# Mutating a nanobody against the addiction module toxin RelE

The target, RelE from the Patescibacteria group: MYHKHYTKRFQKSFKKVIRSGKIKREEVEFVINILASGDKLAPNYQDHPLHGRFDGFRECHVKGDLLLMYYIKNQELVLVLFDIGTHSELF

The starting nanobody, numbered sequentially: QVQLVESGGGLVQPGGSLRLSCAASGSISGTLFRGWYRQAPGKQRELVAHIFRAGIIEYADSVKGRFTISRDNAKNTVYLQMNSLKPEDTAVYYCNELRPPGGYYPPYAGYFYDSWGQGTQVTVSS

In silico complex, binder last:
């Protein structure tokens, strides 16, 4: 079970995404809560590590083209929610 | 395995400047970020600045515009330029990095551990 840390970068992007109407807050929090529990996401979420410029981060697909970008402080048991957005918005 | 060595702390008057350095003595392969935290007496350790391997920089709101984080990859060193120092900046400043554990497979799978330096005292006082 990980403690959730929402970065200021994430909070800003999240507000924008919710205002766009692309997704409900509850749908994003559902995915976040699964990650925080330490459970594996179902395959359709395509949870995987990133490479290249963002090597070290992980991403998963919350819904459609909406991506959640995160990493874990394993010693401190913290799930760090870094950013959220479409591929073009994040990369 | 990796040691983080801070330097550059000291006593300075309000409005003054200091430059902190943090050298890492071991391999930095797989490190997600390097940065600085600080802890004032009786307070929790708080973020000051991070610089991610990807080049993304984060600052605490309280230091934004006054402090600048930078790095020299050839020297395996991260710097914190602190300008316009205030008494509330008085704290022990800790160099920090987030890195994968040795022997962990896969080592960069988004699971990281903090590593800390010993800290350097910064005192801002008239």
């Amino acid at each position: 079970m990980y403690h959730k840390h929402y970065t200021k970068r994430f909070q800003k992007s999240f507000k924008k995404v919710i205002r766009s109407g692309k997704i409900k807050r509850e749908e994003v929090e559902f995915v976040i809560n699964i990650l925080a529990s330490g459970d594996k996401l179902a395959p359709n979420y395509q949870d995987h590590p990133l490479h290249g410029r963002f090597d070290g981060f992980r991403e998963c697909h919350v819904k459609g083209d909406l991506l959640l970008m995160y990493y874990i402080k394993n010693q401190e048991l913290v799930l760090v929610l870094f950013d959220i957005g479409t591929h073009s918005e994040l990369f | 395995q990796v040691q983080l060595v801070e330097s550059g702390g000291g006593l300075v008057q309000p409005g003054g400047s200091l430059r902190l350095s943090c050298a890492a003595s071991g391999s930095i392969s797989g490190t997600l970020f390097r940065g600085w935290y600080r802890q004032a007496p009786g307070k929790q350790r708080e973020l000051v600045a991070h610089i991610f391997r990807a080049g993304i920089i984060e600052y605490a709101d309280s230091v934004k515009g006054r402090f600048t984080i930078s790095r020299d990859n050839a020297k395996n060193t991260v710097y914190l330029q602190m300008n316009s120092l205030k008494p509330e900046d008085t704290a022990v400043y800790y160099c920090n990095e987030l890195r994968p554990p040795g022997g962990y497979y896969p080592p960069y799978a988004g699971y990281f551990y903090d590593s800390w330096g010993q800290g350097t005292q910064v005192t801002v006082s008239s």

Nothing here is measured: all structures and effects on binding are computed predictions.

## L98E

Carrying L98E, the binder is predicted to be weaker than the starting design, which remains the current lead. The mutation puts a charge in place of a hydrophobic CDR3 side chain, but neither version docks reliably, so contacts offer no explanation.

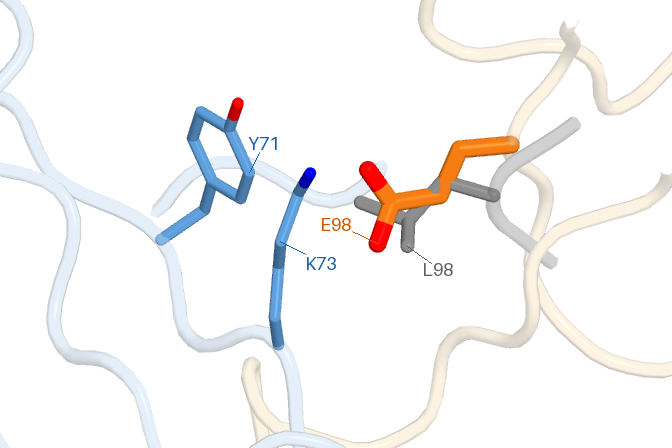
L98E near target Tyr71 and Lys73, with the old side chain gray, the new one orange and target residues blue. Dashes in these pictures mark polar contacts in a single prediction; only those that persist from model to model count as bonds in the text.

## Y113D

Under Y113D, interaction with the target is predicted to be favoured, and this mutant becomes the current lead. A credible pose emerges, with CDR3 Asp113 resting against target Gln75 and hydrogen bonding to its backbone. A short hydrogen bond acceptor may suit this loop better than a bulky ring.

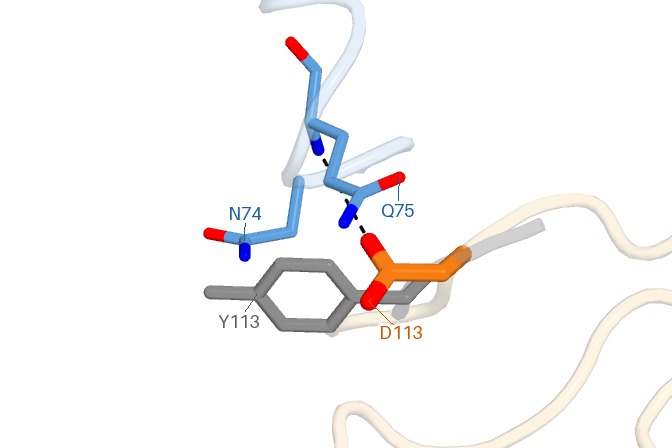
Y113D beside target Asn74 and Gln75.

## L32G/I57L/Y108R/D113N

The binder bearing L32G/I57L/Y108R/D113N is expected to stick far worse than the current lead and is discarded. No dependable pose survives. Glycine removes the CDR1 leucine that lay against target Gly56, Phe57 and Tyr71, while Asn113 removes the charge beside target Gln75. Either could matter more than positions 57 and 108, which made little contact.

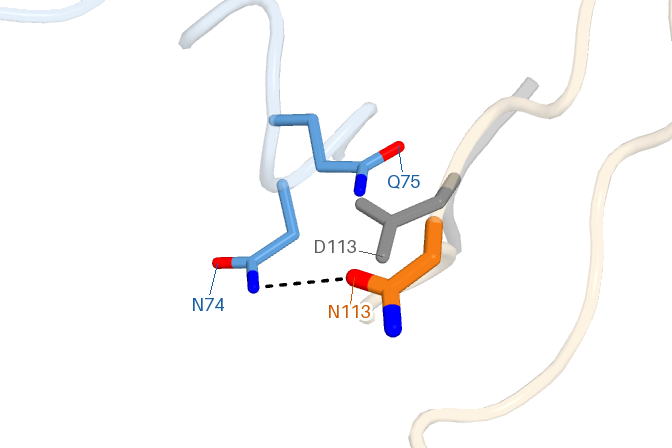
D113N beside target Asn74 and Gln75.

## P107E

The predicted effect of P107E on binding is favourable, and it is kept. Neither residue at this CDR3 position touches the target consistently, and binder Pro101 loses its contact with target Asn74, so the contacts leave the gain unexplained.

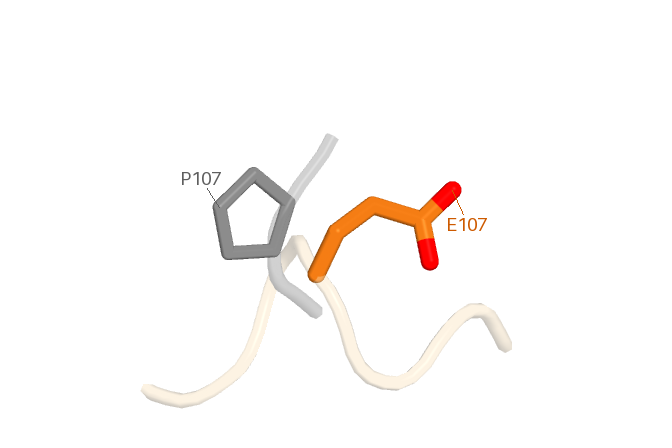
P107E, with no target residue near enough to draw.

## L32F

Carrying L32F, the binder is predicted to be weaker than the current lead, which stands. The ring covers target Gly56, Phe57 and Tyr71, just as leucine did. Elsewhere, new contacts form with target Phe82 and Gln75, but binder Arg53, Ala54 and Ile56 lose their hold on target Asp55, Phe54 and Phe82, respectively. The larger side chain may shift CDR2.

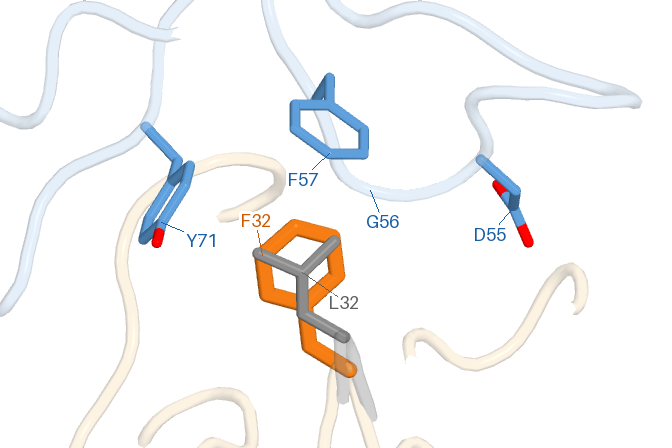
L32F against target Gly56, Phe57 and Tyr71.

## L32F/F33L/Y111R/D114T

With L32F/F33L/Y111R/D114T, modelled interaction is favoured over the current lead, and all four mutations carry forward. Phe32 covers the same patch, while Leu33 largely withdraws from target Tyr71 and binder Phe52 moves onto it. In CDR3, Arg111 retains tyrosine's packing on target Ile72 and adds hydrogen bonds to target Tyr2 and Asn74.

Binder Asp114 paired with target Lys73 but sat near the like charge of Glu76. Thr114 gives up the salt bridge and hydrogen bonds to Glu76 instead, plausibly relieving repulsion. The same CDR2 contacts disappear as with L32F alone, so the other mutations may be compensating.

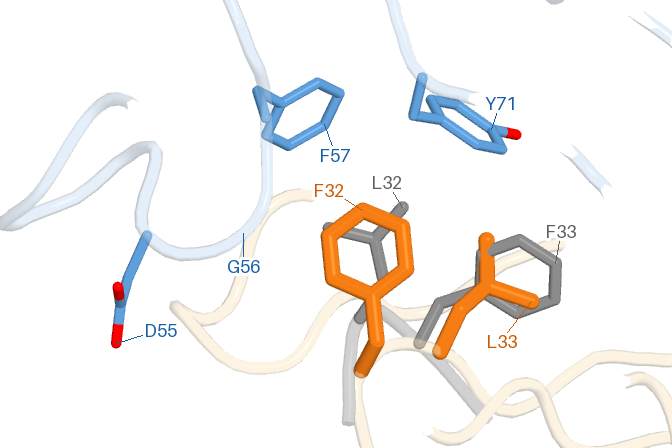
L32F and F33L near target Gly56, Phe57 and Tyr71.

## I57D/P106E

The I57D/P106E mutant is predicted to stick better than the current lead and replaces it. CDR2 position 57 only grazes target Arg9, before and after, and CDR3 position 106 has no lasting contact. Binder Ile56 returns to target Phe82 as binder Glu58 leaves it, and binder Arg53 loses a salt bridge to target Asp55. These exchanges do not clearly explain the gain.

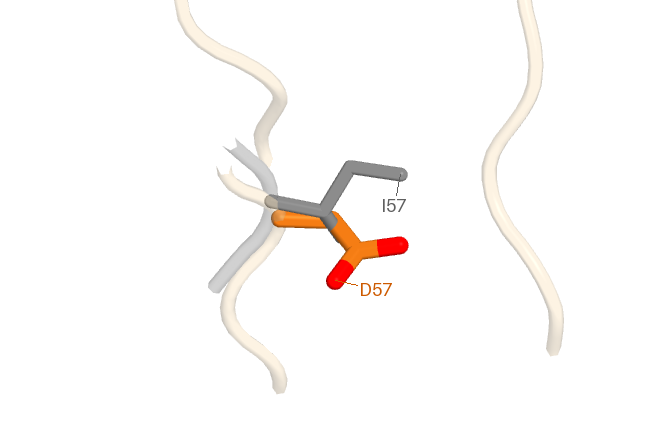
I57D, with no target residue close enough to show.

## P100R/G102R/Y108T

P100R/G102R/Y108T has a favourable computed effect on binding and gives the new lead. None of these CDR3 positions steadily contacts the target in either form, but binder Tyr105 now settles against target Pro49 and His51. Replacing proline and glycine changes backbone preferences, which may reposition the loop.

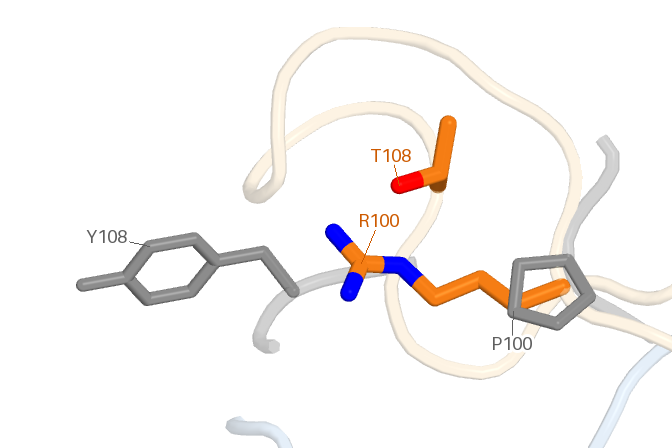
Y108T and P100R, with the old binder overlaid on the new pose and no target residue in range.

## F52S/Y105V/D113V/T114I

Carrying F52S/Y105V/D113V/T114I, the binder is expected to be far weaker than the current lead, which is retained. It no longer docks convincingly. Ser52 removes a CDR2 ring from target Phe57, Tyr71 and Phe82. The other replacements lack the side-chain groups that hydrogen bonded to target His51, Asn74 and Glu76. With so much removed, no single cause can be assigned.

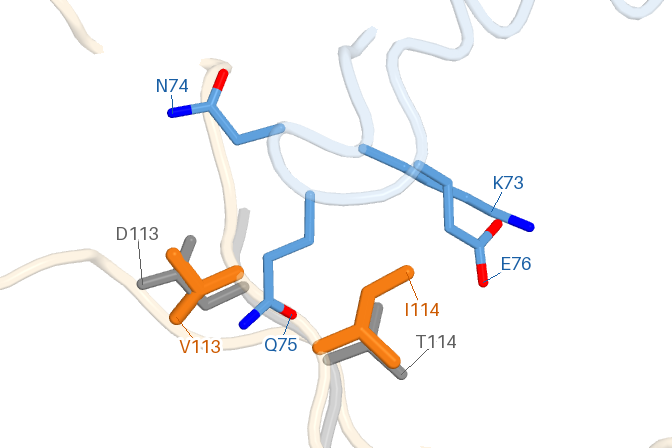
T114I and D113V beside target Lys73, Asn74, Gln75 and Glu76.

## L98E/Y105T/F112V/T114D

Under L98E/Y105T/F112V/T114D, predicted interaction is strongly disfavoured, so the current lead stays. Glu98 trades leucine's packing on target Tyr71 and Lys73 for a salt bridge to Lys73. Thr105 leaves target Pro49 and His51, Val112 no longer reaches target Gly56, and Asp114 again faces target Glu76. The salt bridge apparently cannot offset the lost packing and repulsion.

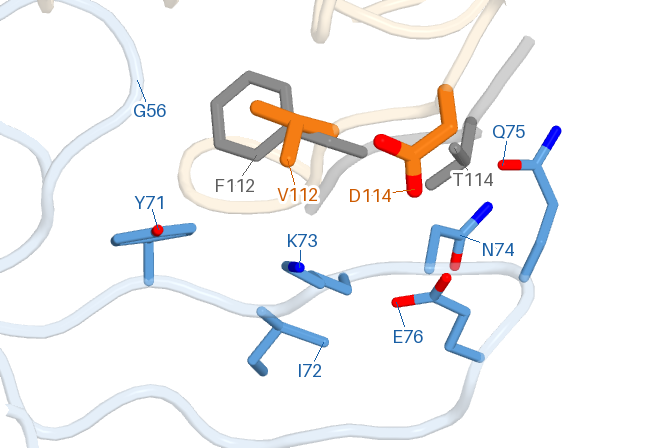
F112V and T114D near target Gly56, Tyr71 and Glu76.

## L33I/A54V/A109K/G110D

The binder bearing L33I/A54V/A109K/G110D is expected to stick much worse than the current lead and is dropped. Ile33 gains packing on target Tyr71, Val54 on target Phe54, and Asp110 forms a salt bridge with target Arg58. However, Lys109 loses alanine's backbone bond to Arg58 and most contact with target Pro49, and position 110 loses its backbone pairing with target Ile72. Binder Glu58 also parts from target Arg9. Larger residues may distort this stretch of CDR3.

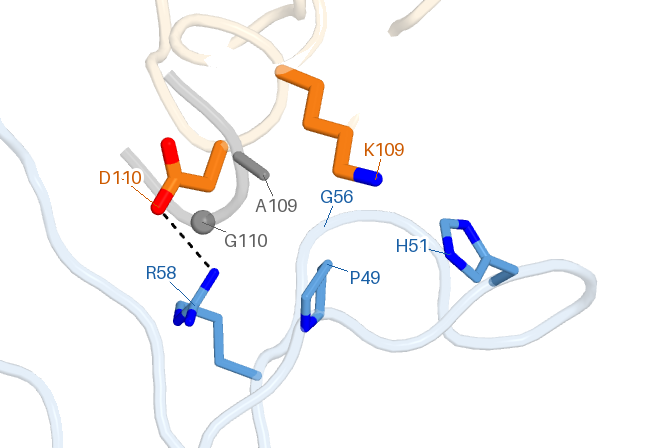
G110D and A109K near target Pro49 and Arg58.

## A54S/L98F/A109S

The modelled effect of A54S/L98F/A109S is very detrimental, leaving the current lead in place. Ser54 rests on target Arg53 as alanine did. Phe98 keeps target Lys73 but loses Tyr71, Ser109 only brushes target Pro49 and Arg58, and binder Thr114 loses its bond to target Glu76. Even modest changes of shape or polarity seem to loosen the fit.

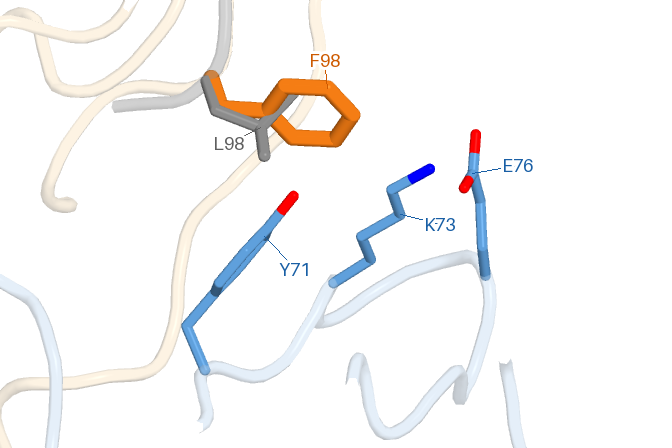
L98F near target Tyr71, Lys73 and Glu76.

## F32L/A109W/R111I/D113S

Carrying F32L/A109W/R111I/D113S, the binder is computed to be much weaker than the current lead, and the mutant is set aside. Trp109 spreads across target Pro49, His51, Asp55 and Gly56 and adds hydrogen bonds, but binder Tyr105 loses Pro49. Leu32 misses target Gly56, while Ile111 and Ser113 forfeit hydrogen bonds to target Tyr2 and Asn74. Extensive contact at one position does not guarantee a better predicted interface.

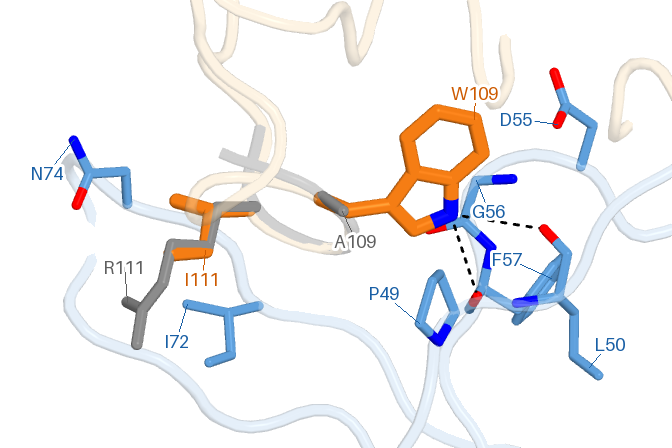
A109W and R111I near target Pro49, Gly56, Ile72 and Asn74.

## L98V

Under L98V, interaction is predicted to be strongly disfavoured, and the current lead keeps Leu98. Leucine lies against target Tyr71 and Lys73, whereas valine, one carbon shorter, only grazes Lys73. This lone mutation suggests that hydrophobicity is insufficient without the right reach and shape.

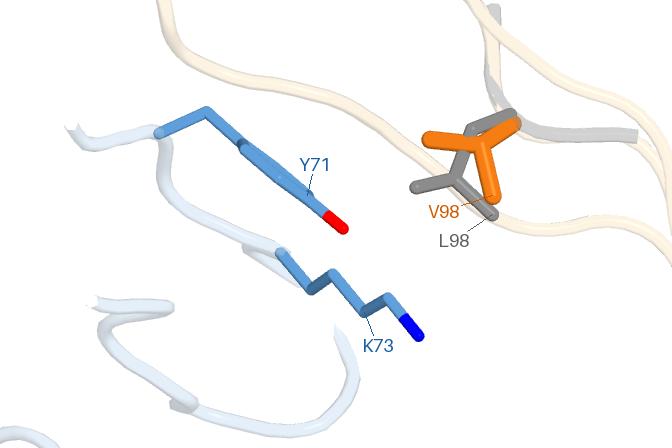
L98V beside target Tyr71 and Lys73.

## F32Q/E58W/L98E/A109M

The F32Q/E58W/L98E/A109M mutant is computed to stick far worse than the current lead and is not kept. It docks differently. Gln32 leaves the target's aromatic patch, Trp58 swaps the salt bridge with target Arg9 for a hydrogen bond to His5, and Met109 moves to target Tyr2 and Ile72. Glu98 pairs with target Lys73 but lacks the Tyr71 contact. Losing several anchors together plausibly explains the shift.

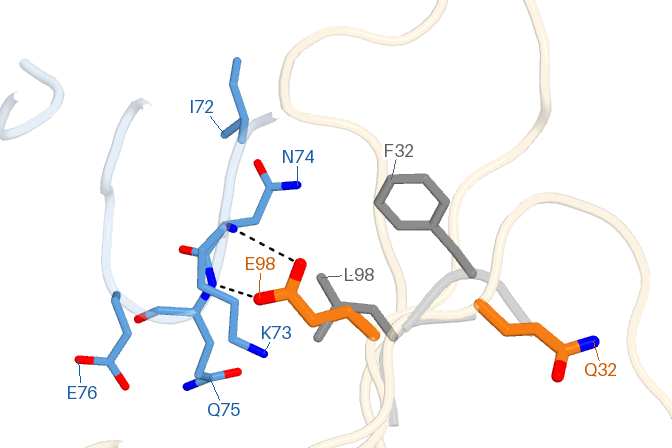
L98E and F32Q with target Ile72 through Glu76, the old binder overlaid on the new pose.

## F52M

The predicted effect of F52M is detrimental, so Phe52 stays. Methionine touches the same target residues, Phe57, Tyr71 and Phe82, and the contacts alone do not explain the loss. A rigid ring may fit among these aromatics better than a flexible chain.

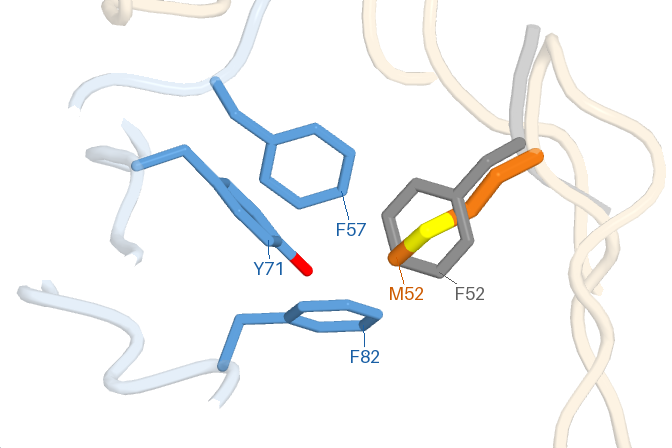
F52M among target Phe57, Tyr71 and Phe82.

## F112V/T114D

Carrying F112V/T114D, the binder is expected to be far weaker than the current lead, which is unchanged. Val112 preserves backbone pairing with target Ile72 and Asn74 but exchanges target Gly56 for Lys73, and binder Leu98 loses target Tyr71. Asp114 replaces a hydrogen bond to target Glu76 with likely repulsion. This pair suffices for a large predicted loss without L98E/Y105T, though neither mutation is isolated.

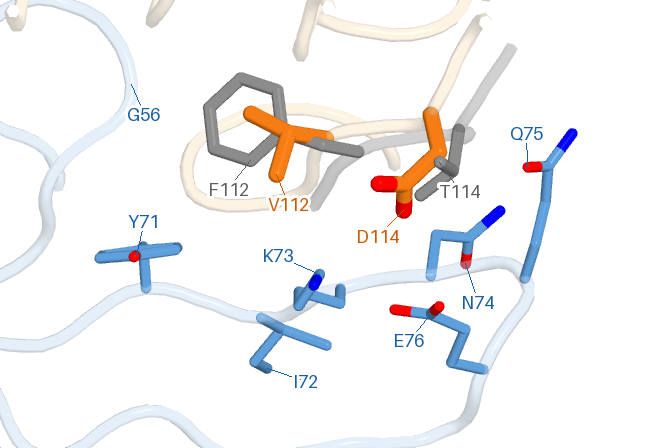
F112V and T114D near target Gly56, Tyr71, Lys73 and Glu76.

## I56V/R111Q/F112S

With I56V/R111Q/F112S, modelled interaction is heavily disfavoured, and the current lead stands. No trustworthy pose remains. Val56 shortens the side chain that lay on target Phe54 and Phe82, Gln111 replaces the arginine that reached target Tyr2, and Ser112 removes the ring on target Gly56 and Tyr71. The combined loss of packing is a likely cause.

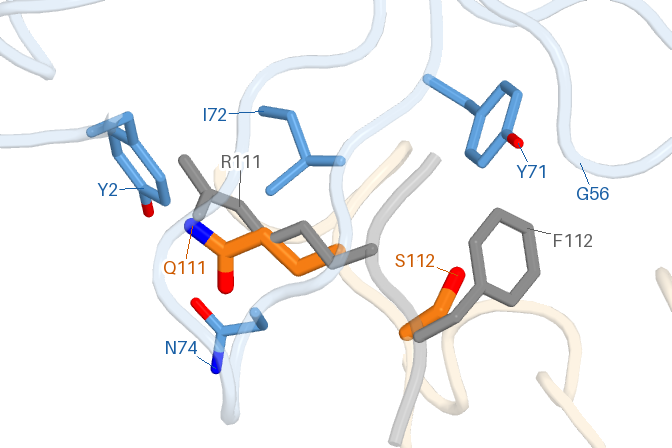
F112S and R111Q near target Tyr2, Gly56, Tyr71 and Ile72.

## What the predictions favour on RelE

The best design combines L32F/F33L/I57D/P100R/G102R/P106E/P107E/Y108T/Y111R/Y113D/D114T. It has a confidently modelled interface and is predicted to bind far better than the start.

Its sequence: QVQLVESGGGLVQPGGSLRLSCAASGSISGTFLRGWYRQAPGKQRELVAHIFRAGIDEYADSVKGRFTISRDNAKNTVYLQMNSLKPEDTAVYYCNELRRPRGYYEETAGRFDTSWGQGTQVTVSS

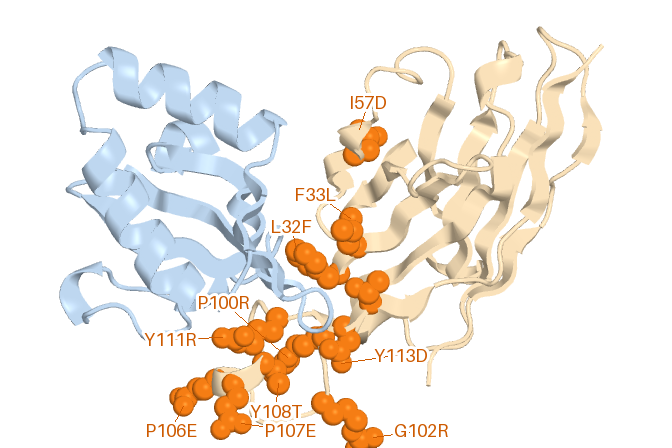
The final complex, with the target pale blue, the binder pale orange and mutated side chains as orange spheres.

The predictions favour hydrophobic cover for target Phe54, Gly56, Phe57, Tyr71 and Phe82, supplied by binder Phe32, Phe52, Ile56, Leu98 and Phe112. Single mutations support phenylalanine over methionine at 52 and leucine over valine at 98. Position 32 depends on context, since phenylalanine alone fares worse than leucine.

In CDR3, the favoured arrangement has Tyr105 on target Pro49 and His51, small residues at 109 and 110, and the backbones of Gly110 and Phe112 paired with the target's Ile72 strand. Polar side chains follow: Arg111 for target Tyr2, Asp113 for Asn74 and Gln75, and neutral Thr114 for Glu76. Binder Glu58 and framework Asp61 complement target Arg9 and Lys8.

The predictions argue against shrinking the hydrophobic anchors, charging position 98, enlarging 109 or 110, and placing an acid beside target Glu76, although much of this evidence comes from combined mutations. Charged residues are accommodated at binder positions 57, 100, 102, 106 and 107, which have little or no direct contact with the target.